Interviewer: The target is an ACT domain-containing protein from Actinomycetes: MDTPTERPVRARPTGDDVATAHPQDLEVRLPDRPGALADLGQALGERGVSLEGGGVFTRGGQAVAHYLVDDGPAALAAVAAAGLGPALARDVVMARLDQGTPGQLGALARLLGDAEVNVEAQYSDHAGNLVLLVADRHLAACREVIRAWRRR

The starting design is a 65-residue minibinder: DEDLFSFLSDKELKALFQWRDFLDEYDDIKYRDQVFEGFYVYLYENNPDASDDEIDAALYYAFFD

A model of the two together, with the target as the first chain:
């Protein structure tokens, strides 16, 4: 038997320290049928996981949910315990757009495209921040585009 | 005597390999670590007679081996 990573006896993930968690995109594969979103919402609610933005979309007979959560490990535990998924918690890039100027999302999206950064999902959180989900290999480039954008 | 998964229900076993197959599409170890932690809670809660070593071995083999 290979030696696994050491863990405390009956270790449990803790949700008690939610205030220090970093927001992540919970990406969940769901069956494309009535009640699937309700099942997800119930599972997350029972474990105290708040959804801070996102949505669910159907493609090819499968629903894919993207929801911003403050505690990715707790959300994954809730999904697994409910028999849902598979899922992961993915890092995101966040930005604030100048709401007084039309066309800001389009202009930013152009810059991301010029940098060869494909956006897999885009939504807003409940505080009005833009949330961008990109492949992990594009996170640094995406952050640089956002940094440059903010200096404009 | 490598029946690492014998304590798992059919539902648990199906989920374990479904999530593993999904994670095989991602190269970053951080996703396997986070899923390992979430599944540990799931298996711990539903398998009170399993030892910590049994749960660890099953998850390690599925996600890291």

How does it sit?

Designer: Mainly on its second and third helices. Its Trp19 lies against the target's Leu76, Val79, Ala80 and Gly85 to Ala87, while its Phe22, Tyr26 and Tyr31 meet target Leu88. Binder Lys30 pairs with target Asp91 and Asp136, and binder Glu45 with target Arg47. All structures and outcomes here come from computation, not measurement.

Interviewer: Each step edits the binder and is compared with the baseline, the best design so far. What is the expected affinity change for p.Trp19Ile with p.Lys30His?

Designer: A large predicted decrease, with no reliable pose. Isoleucine probably cannot cover tryptophan's broad hydrophobic patch, and mostly neutral histidine is a poor substitute in lysine's salt bridges. Either could be responsible.

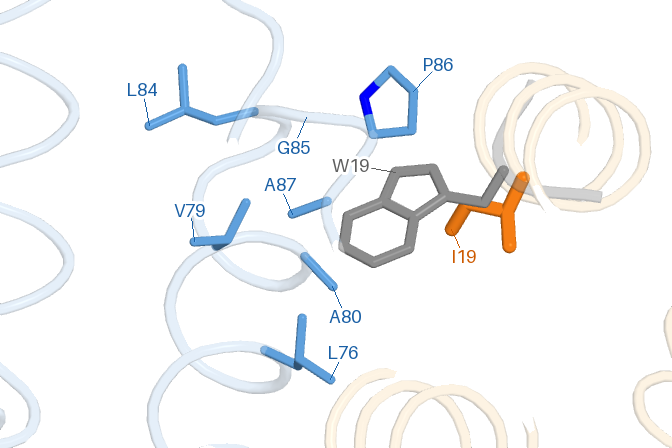
p.Trp19Ile, laid onto the earlier pose near target Leu76, Val79 and Pro86, with the old side chain gray, the new orange and target residues blue. Throughout, dashed lines are the polar contacts of just the one model drawn; only those that persist from model to model count as bonds in the text.

Interviewer: Would p.Phe36Tyr with p.Val41Ile be worth keeping?

Designer: Yes, predicted binding improves, and this becomes the baseline. Phe36 had no steady contact, whereas tyrosine packs against and hydrogen-bonds to target Arg12. Ile41 keeps target Ala77 and trades Pro13 for Pro73. The pose also moves, and the credit cannot be divided.

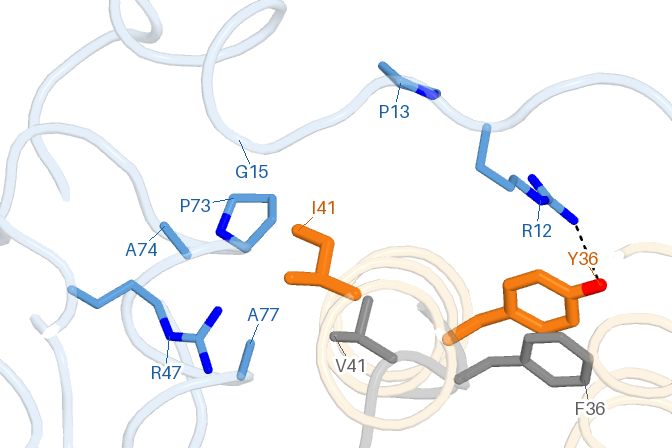
p.Phe36Tyr and p.Val41Ile with target Arg12, Pro73 and Ala77.

Interviewer: Would p.Tyr36Asn with p.Ile41Ser strengthen the modelled grip?

Designer: No, the predicted grip weakens. Asn36 bonds to target Arg10 instead of Arg12, and small, polar Ser41 only grazes the target. Lost packing at either position is a plausible cause.

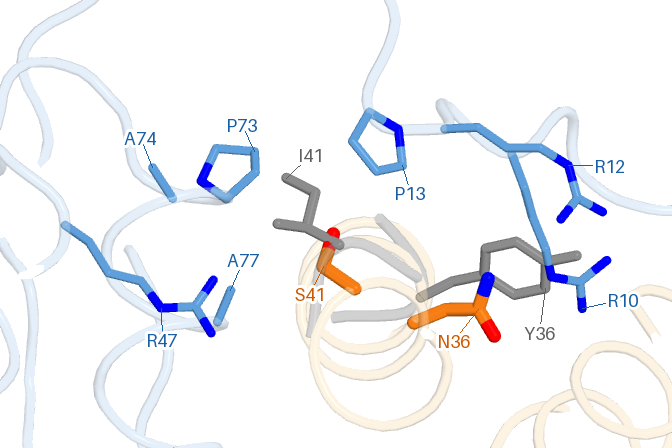
p.Tyr36Asn and p.Ile41Ser with target Arg10, Arg12, Pro73 and Ala77.

Interviewer: What does p.Leu23Phe do to predicted binding?

Designer: It weakens it greatly in the model, leaving no trustworthy placement. Leu23, in the second helix, rests on target Leu88, and a rigid ring may be too bulky there.

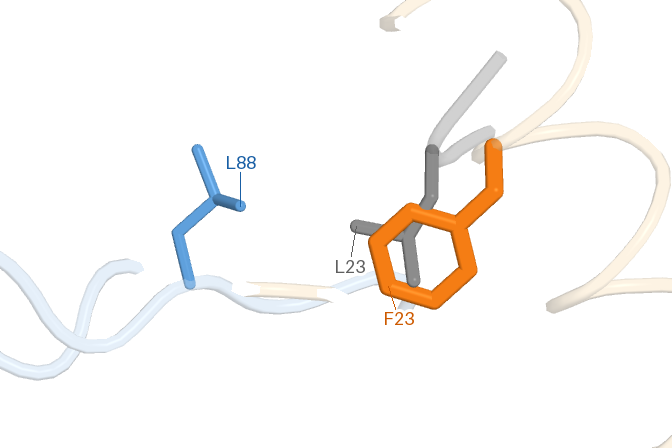
p.Leu23Phe beside target Leu88.

Interviewer: Is the variant with p.Gln18Ser, p.Gln34Ile and p.Gly38Tyr predicted to be the better binder?

Designer: No, predicted far worse, with no dependable pose. In the baseline, Gln18 touches target Pro86, and Gln34 makes a hydrogen bond to target Ala89's backbone that isoleucine's side chain cannot. Gly38 skims the target's helix, so tyrosine may collide there, though no replacement is isolated.

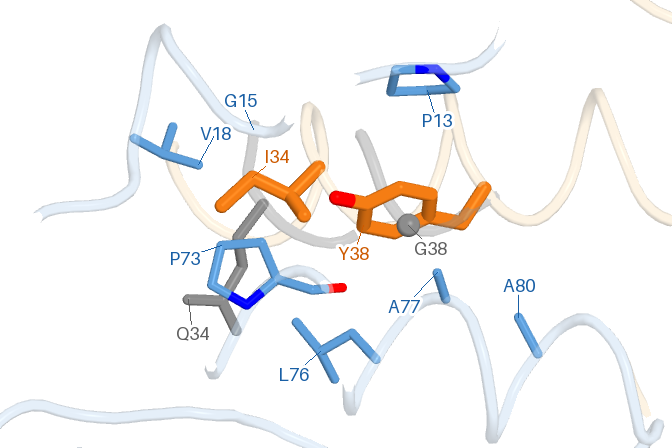
p.Gln34Ile and p.Gly38Tyr near target Pro73, Leu76 and Ala77.

Interviewer: Tell me whether p.Trp19Met, p.Gly38Tyr and p.Asp56Trp together affect predicted binding.

Designer: They seem to: computed binding falls sharply, and the placement is uncertain. The variant gives up Trp19's broad ring, adds bulk at 38 again and removes Asp56's salt bridge to target Arg12. Any of these could matter.

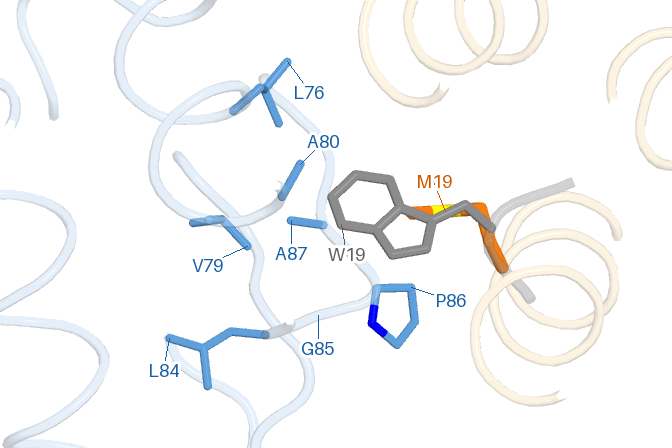
p.Trp19Met near target Leu76, Val79, Ala80 and Pro86.

Interviewer: How is affinity expected to change with p.Tyr36Phe and p.Tyr42Phe?

Designer: It is predicted to decrease. Each position loses a hydroxyl. Phe36 lets go of target Arg12, and Phe42 keeps target Ala80 and Ala81 but loses Ala77. Either loss might explain it.

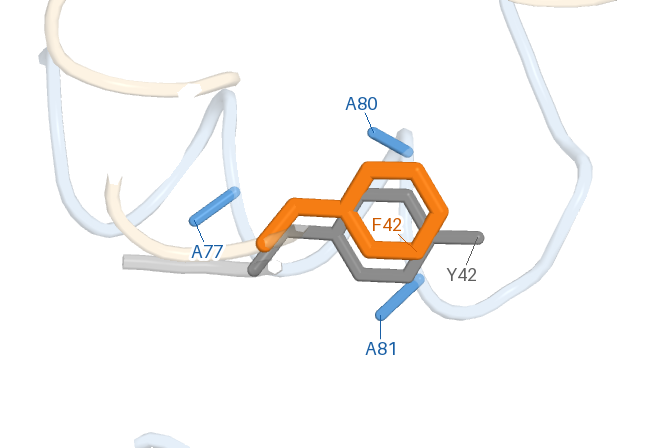
p.Tyr42Phe with target Ala77, Ala80 and Ala81.

Interviewer: If p.Leu4Phe were adopted, would it be worth keeping?

Designer: Not especially; predicted binding barely changes. Neither side chain at this first-helix position makes steady contact with the target.

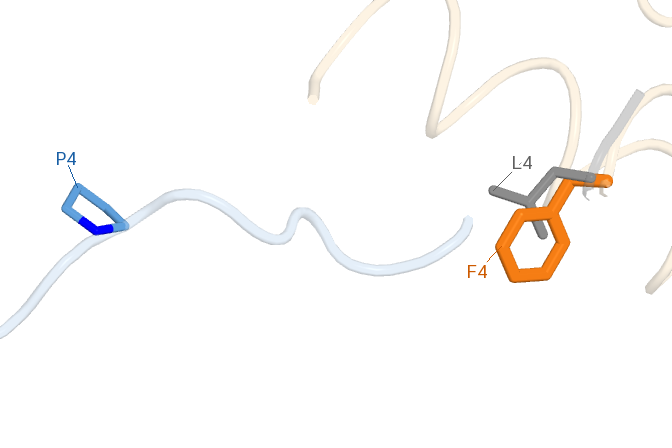
p.Leu4Phe with target Pro4.

Interviewer: Would p.Tyr36Asp tighten the predicted hold?

Designer: No, the modelled hold loosens. Yet Asp36 forms salt bridges with target Arg10 and Arg12, and binder Asp56 gains one with Arg10. Exposed charge pairs may be worth less here than tyrosine's combination of packing and hydrogen bonding.

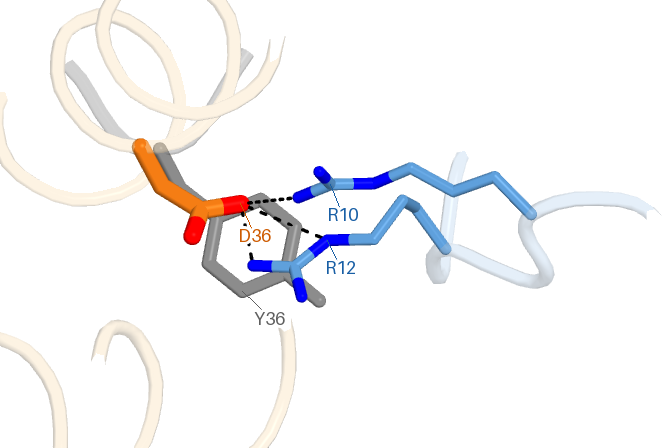
p.Tyr36Asp with target Arg10 and Arg12.

Interviewer: What does p.Leu4Ile do?

Designer: Nothing notable; predicted binding holds steady. Position 4 still has no lasting contact. Binder Tyr60 slips off target Arg7, apparently at little cost.

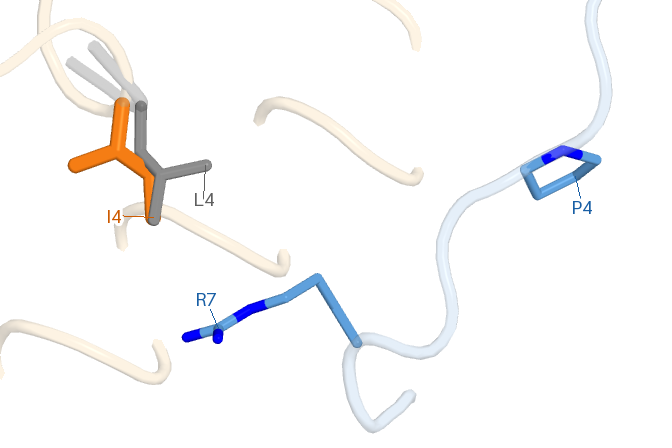
p.Leu4Ile with target Pro4 and Arg7.

Interviewer: Does combining p.Phe22Tyr, p.Tyr36Phe and p.Asp56Lys give a better predicted binder?

Designer: No, predicted worse, in an altered pose. Tyr22 keeps the old packing and adds a hydrogen bond to target Glu27, but positions 36 and 56 both release target Arg12. Those losses may outweigh the new bond.

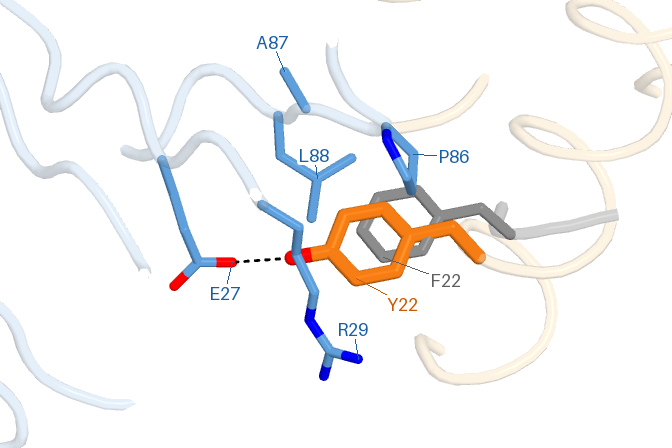
p.Phe22Tyr with target Glu27, Arg29, Pro86 and Leu88.

Interviewer: Tell me whether p.Phe39Arg affects modelled binding.

Designer: It seems to: predicted binding weakens. Phenylalanine lies on target Ala80, a nonpolar spot ill suited to a charge, and arginine finds no steady partner. The binder shifts, and despite new contacts elsewhere, its Trp19 loses target Leu76 and Val79, which probably adds to the cost.

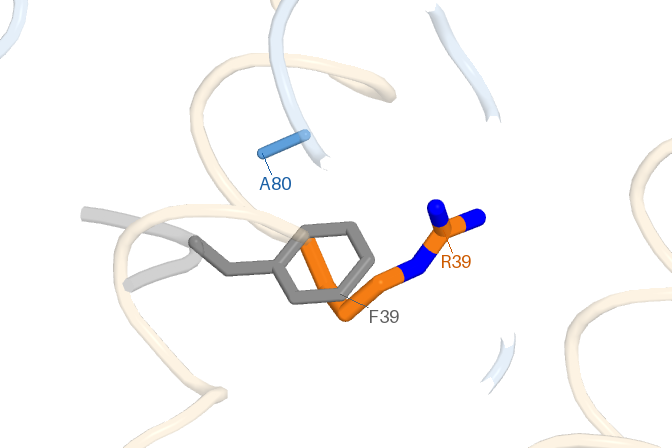
p.Phe39Arg beside target Ala80.

Interviewer: What affinity change is expected from p.Lys30Ser, p.Asp33Leu and p.Tyr60Leu?

Designer: None to speak of is predicted. Ser30 swaps two salt bridges for a hydrogen bond to target Asp136, position 33 stays out of contact, and Leu60 drops target Arg7. As the pose adjusts, binder Gln34 loses contacts while Val35 gains target Leu88, so the effects may cancel.

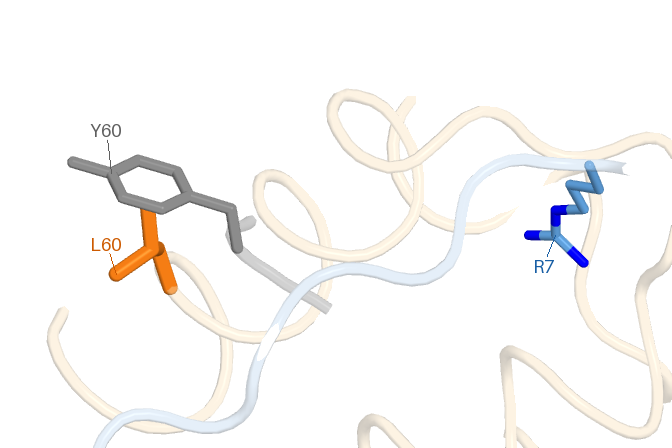
p.Tyr60Leu with target Arg7.

Interviewer: Would p.Val35Glu be worth adopting?

Designer: No, predicted binding declines steeply, and no convincing pose emerges. Val35 only brushes target Leu76 and Ala87, but those surroundings are nonpolar. Burying a longer, charged side chain there is probably costly.

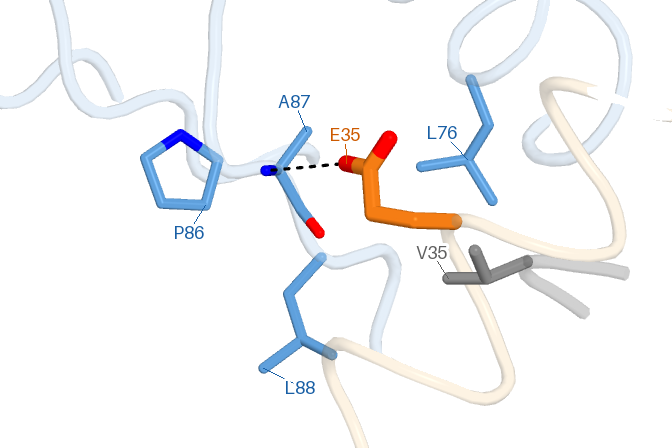
p.Val35Glu near target Leu76, Ala87 and Leu88.

Interviewer: Would p.Trp19Ile, p.Leu23Val and p.Tyr40His strengthen the computed grip?

Designer: No, it is predicted to be much weaker, with no settled placement. Tyr40 has no steady target contact to lose, so I suspect the smaller side chains at 19 and 23, which may underfill the patch from target Leu76 to Leu88.

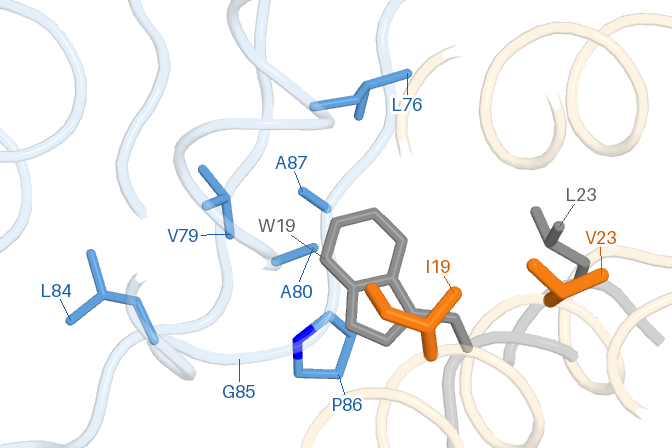
p.Trp19Ile and p.Leu23Val near target Leu76, Val79, Pro86 and Ala87.

Interviewer: What does p.Asn46Ala do to predicted binding?

Designer: It strengthens it in the model, giving a new baseline. Neither residue holds the target, so direct contacts don't explain this; alanine may stabilize the third helix. The pose shifts: binder Tyr40 and Asp56 engage target Arg10, and Tyr44 takes over from Tyr60 at target Arg7.

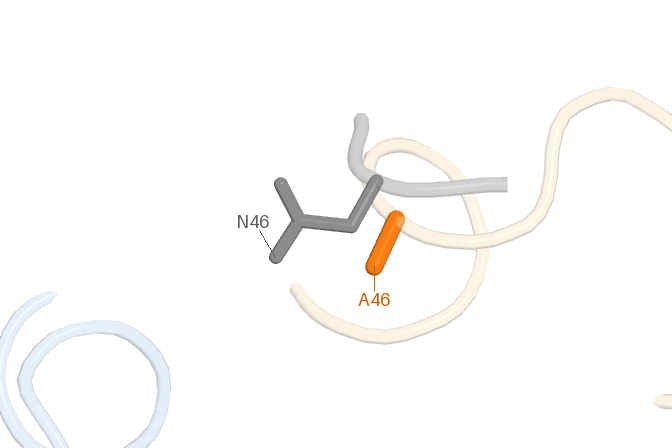
p.Asn46Ala, with no target residue close enough to draw.

Interviewer: Is the p.Ile41Leu variant predicted to be the better binder?

Designer: No, predicted worse. Both side chains meet target Pro73 and Ala77, and binder Glu37 even gains packing, so the contacts offer no explanation. Isoleucine's branching may simply fit better.

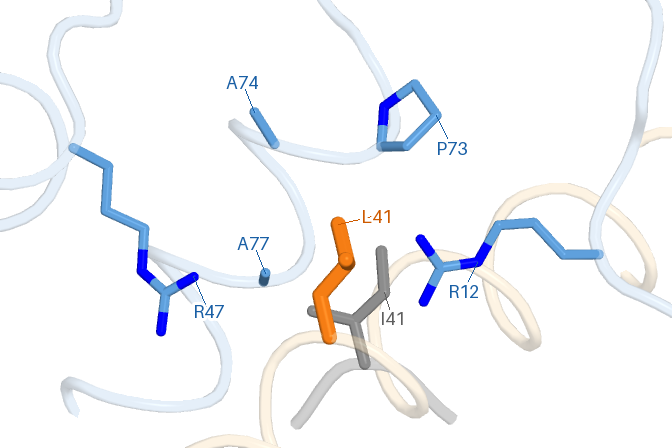
p.Ile41Leu with target Pro73 and Ala77.

Interviewer: Tell me whether p.Ala15Gln, p.Tyr31Ala and p.Asp56Lys together affect predicted binding.

Designer: They seem to: computed binding improves, and all three are kept. Gln15 reaches target Ala80's backbone with a hydrogen bond that alanine's side chain cannot make. Ala31 gives up tyrosine's packing and its bond to target Asp136, and Lys56 loses the salt bridge to target Arg10. The binder resettles, its Tyr26 gaining target Glu27 and Arg90, perhaps helped by the room freed at 31. No single replacement can claim the gain.

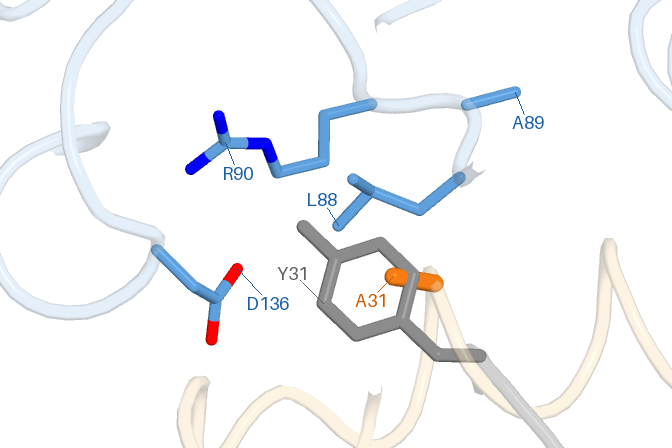
p.Tyr31Ala with target Leu88, Arg90 and Asp136.

Interviewer: Which design is best overall?

Designer: That last one: DEDLFSFLSDKELKQLFQWRDFLDEYDDIKARDQVYEGFYIYLYEANPDASDDEIKAALYYAFFD

It carries p.Ala15Gln, p.Tyr31Ala, p.Phe36Tyr, p.Val41Ile, p.Asn46Ala and p.Asp56Lys. It is predicted to bind far better than the start, with a confidently modelled interface.

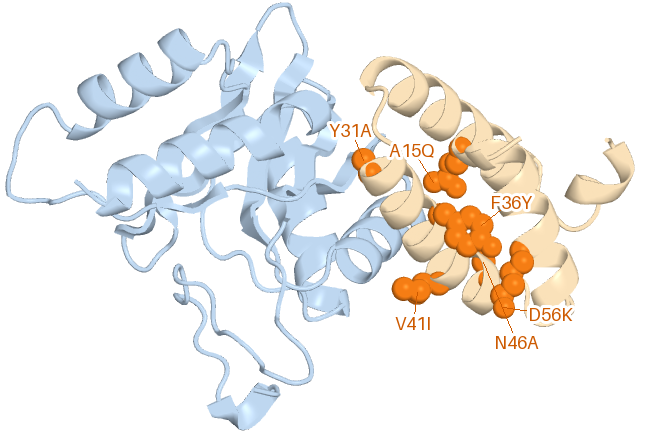
The whole final complex, target pale blue and binder pale orange, with side chains that differ from the start as orange spheres.

Interviewer: What does this target want from a binder?

Designer: The predictions favor close hydrophobic cover of the target's Pro73 to Ala81 helix and its Pro86 to Leu88 stretch. On the binder, that means broad Trp19, aromatics at 22, 26, 39 and 42, and aliphatic Leu23, Val35 and Ile41. Around them, binder Gln15, Tyr26 and Gln34 supply hydrogen bonds, while Lys30 and Glu45 pair with target Asp136 and Arg47. Alanine is favored at 46, away from the interface. Tyrosine beats aspartate at 36, although its contact with target Arg12 is absent from the final model.

The predictions disfavor charge at binder positions 35 and 39, phenylalanine at 23 and leucine at 41. Shrinking Trp19 or enlarging Gly38 also looks risky, though both appear only alongside other replacements. Extra salt bridges are no guarantee of better predicted binding, and fit on the nonpolar patch seems to count for more.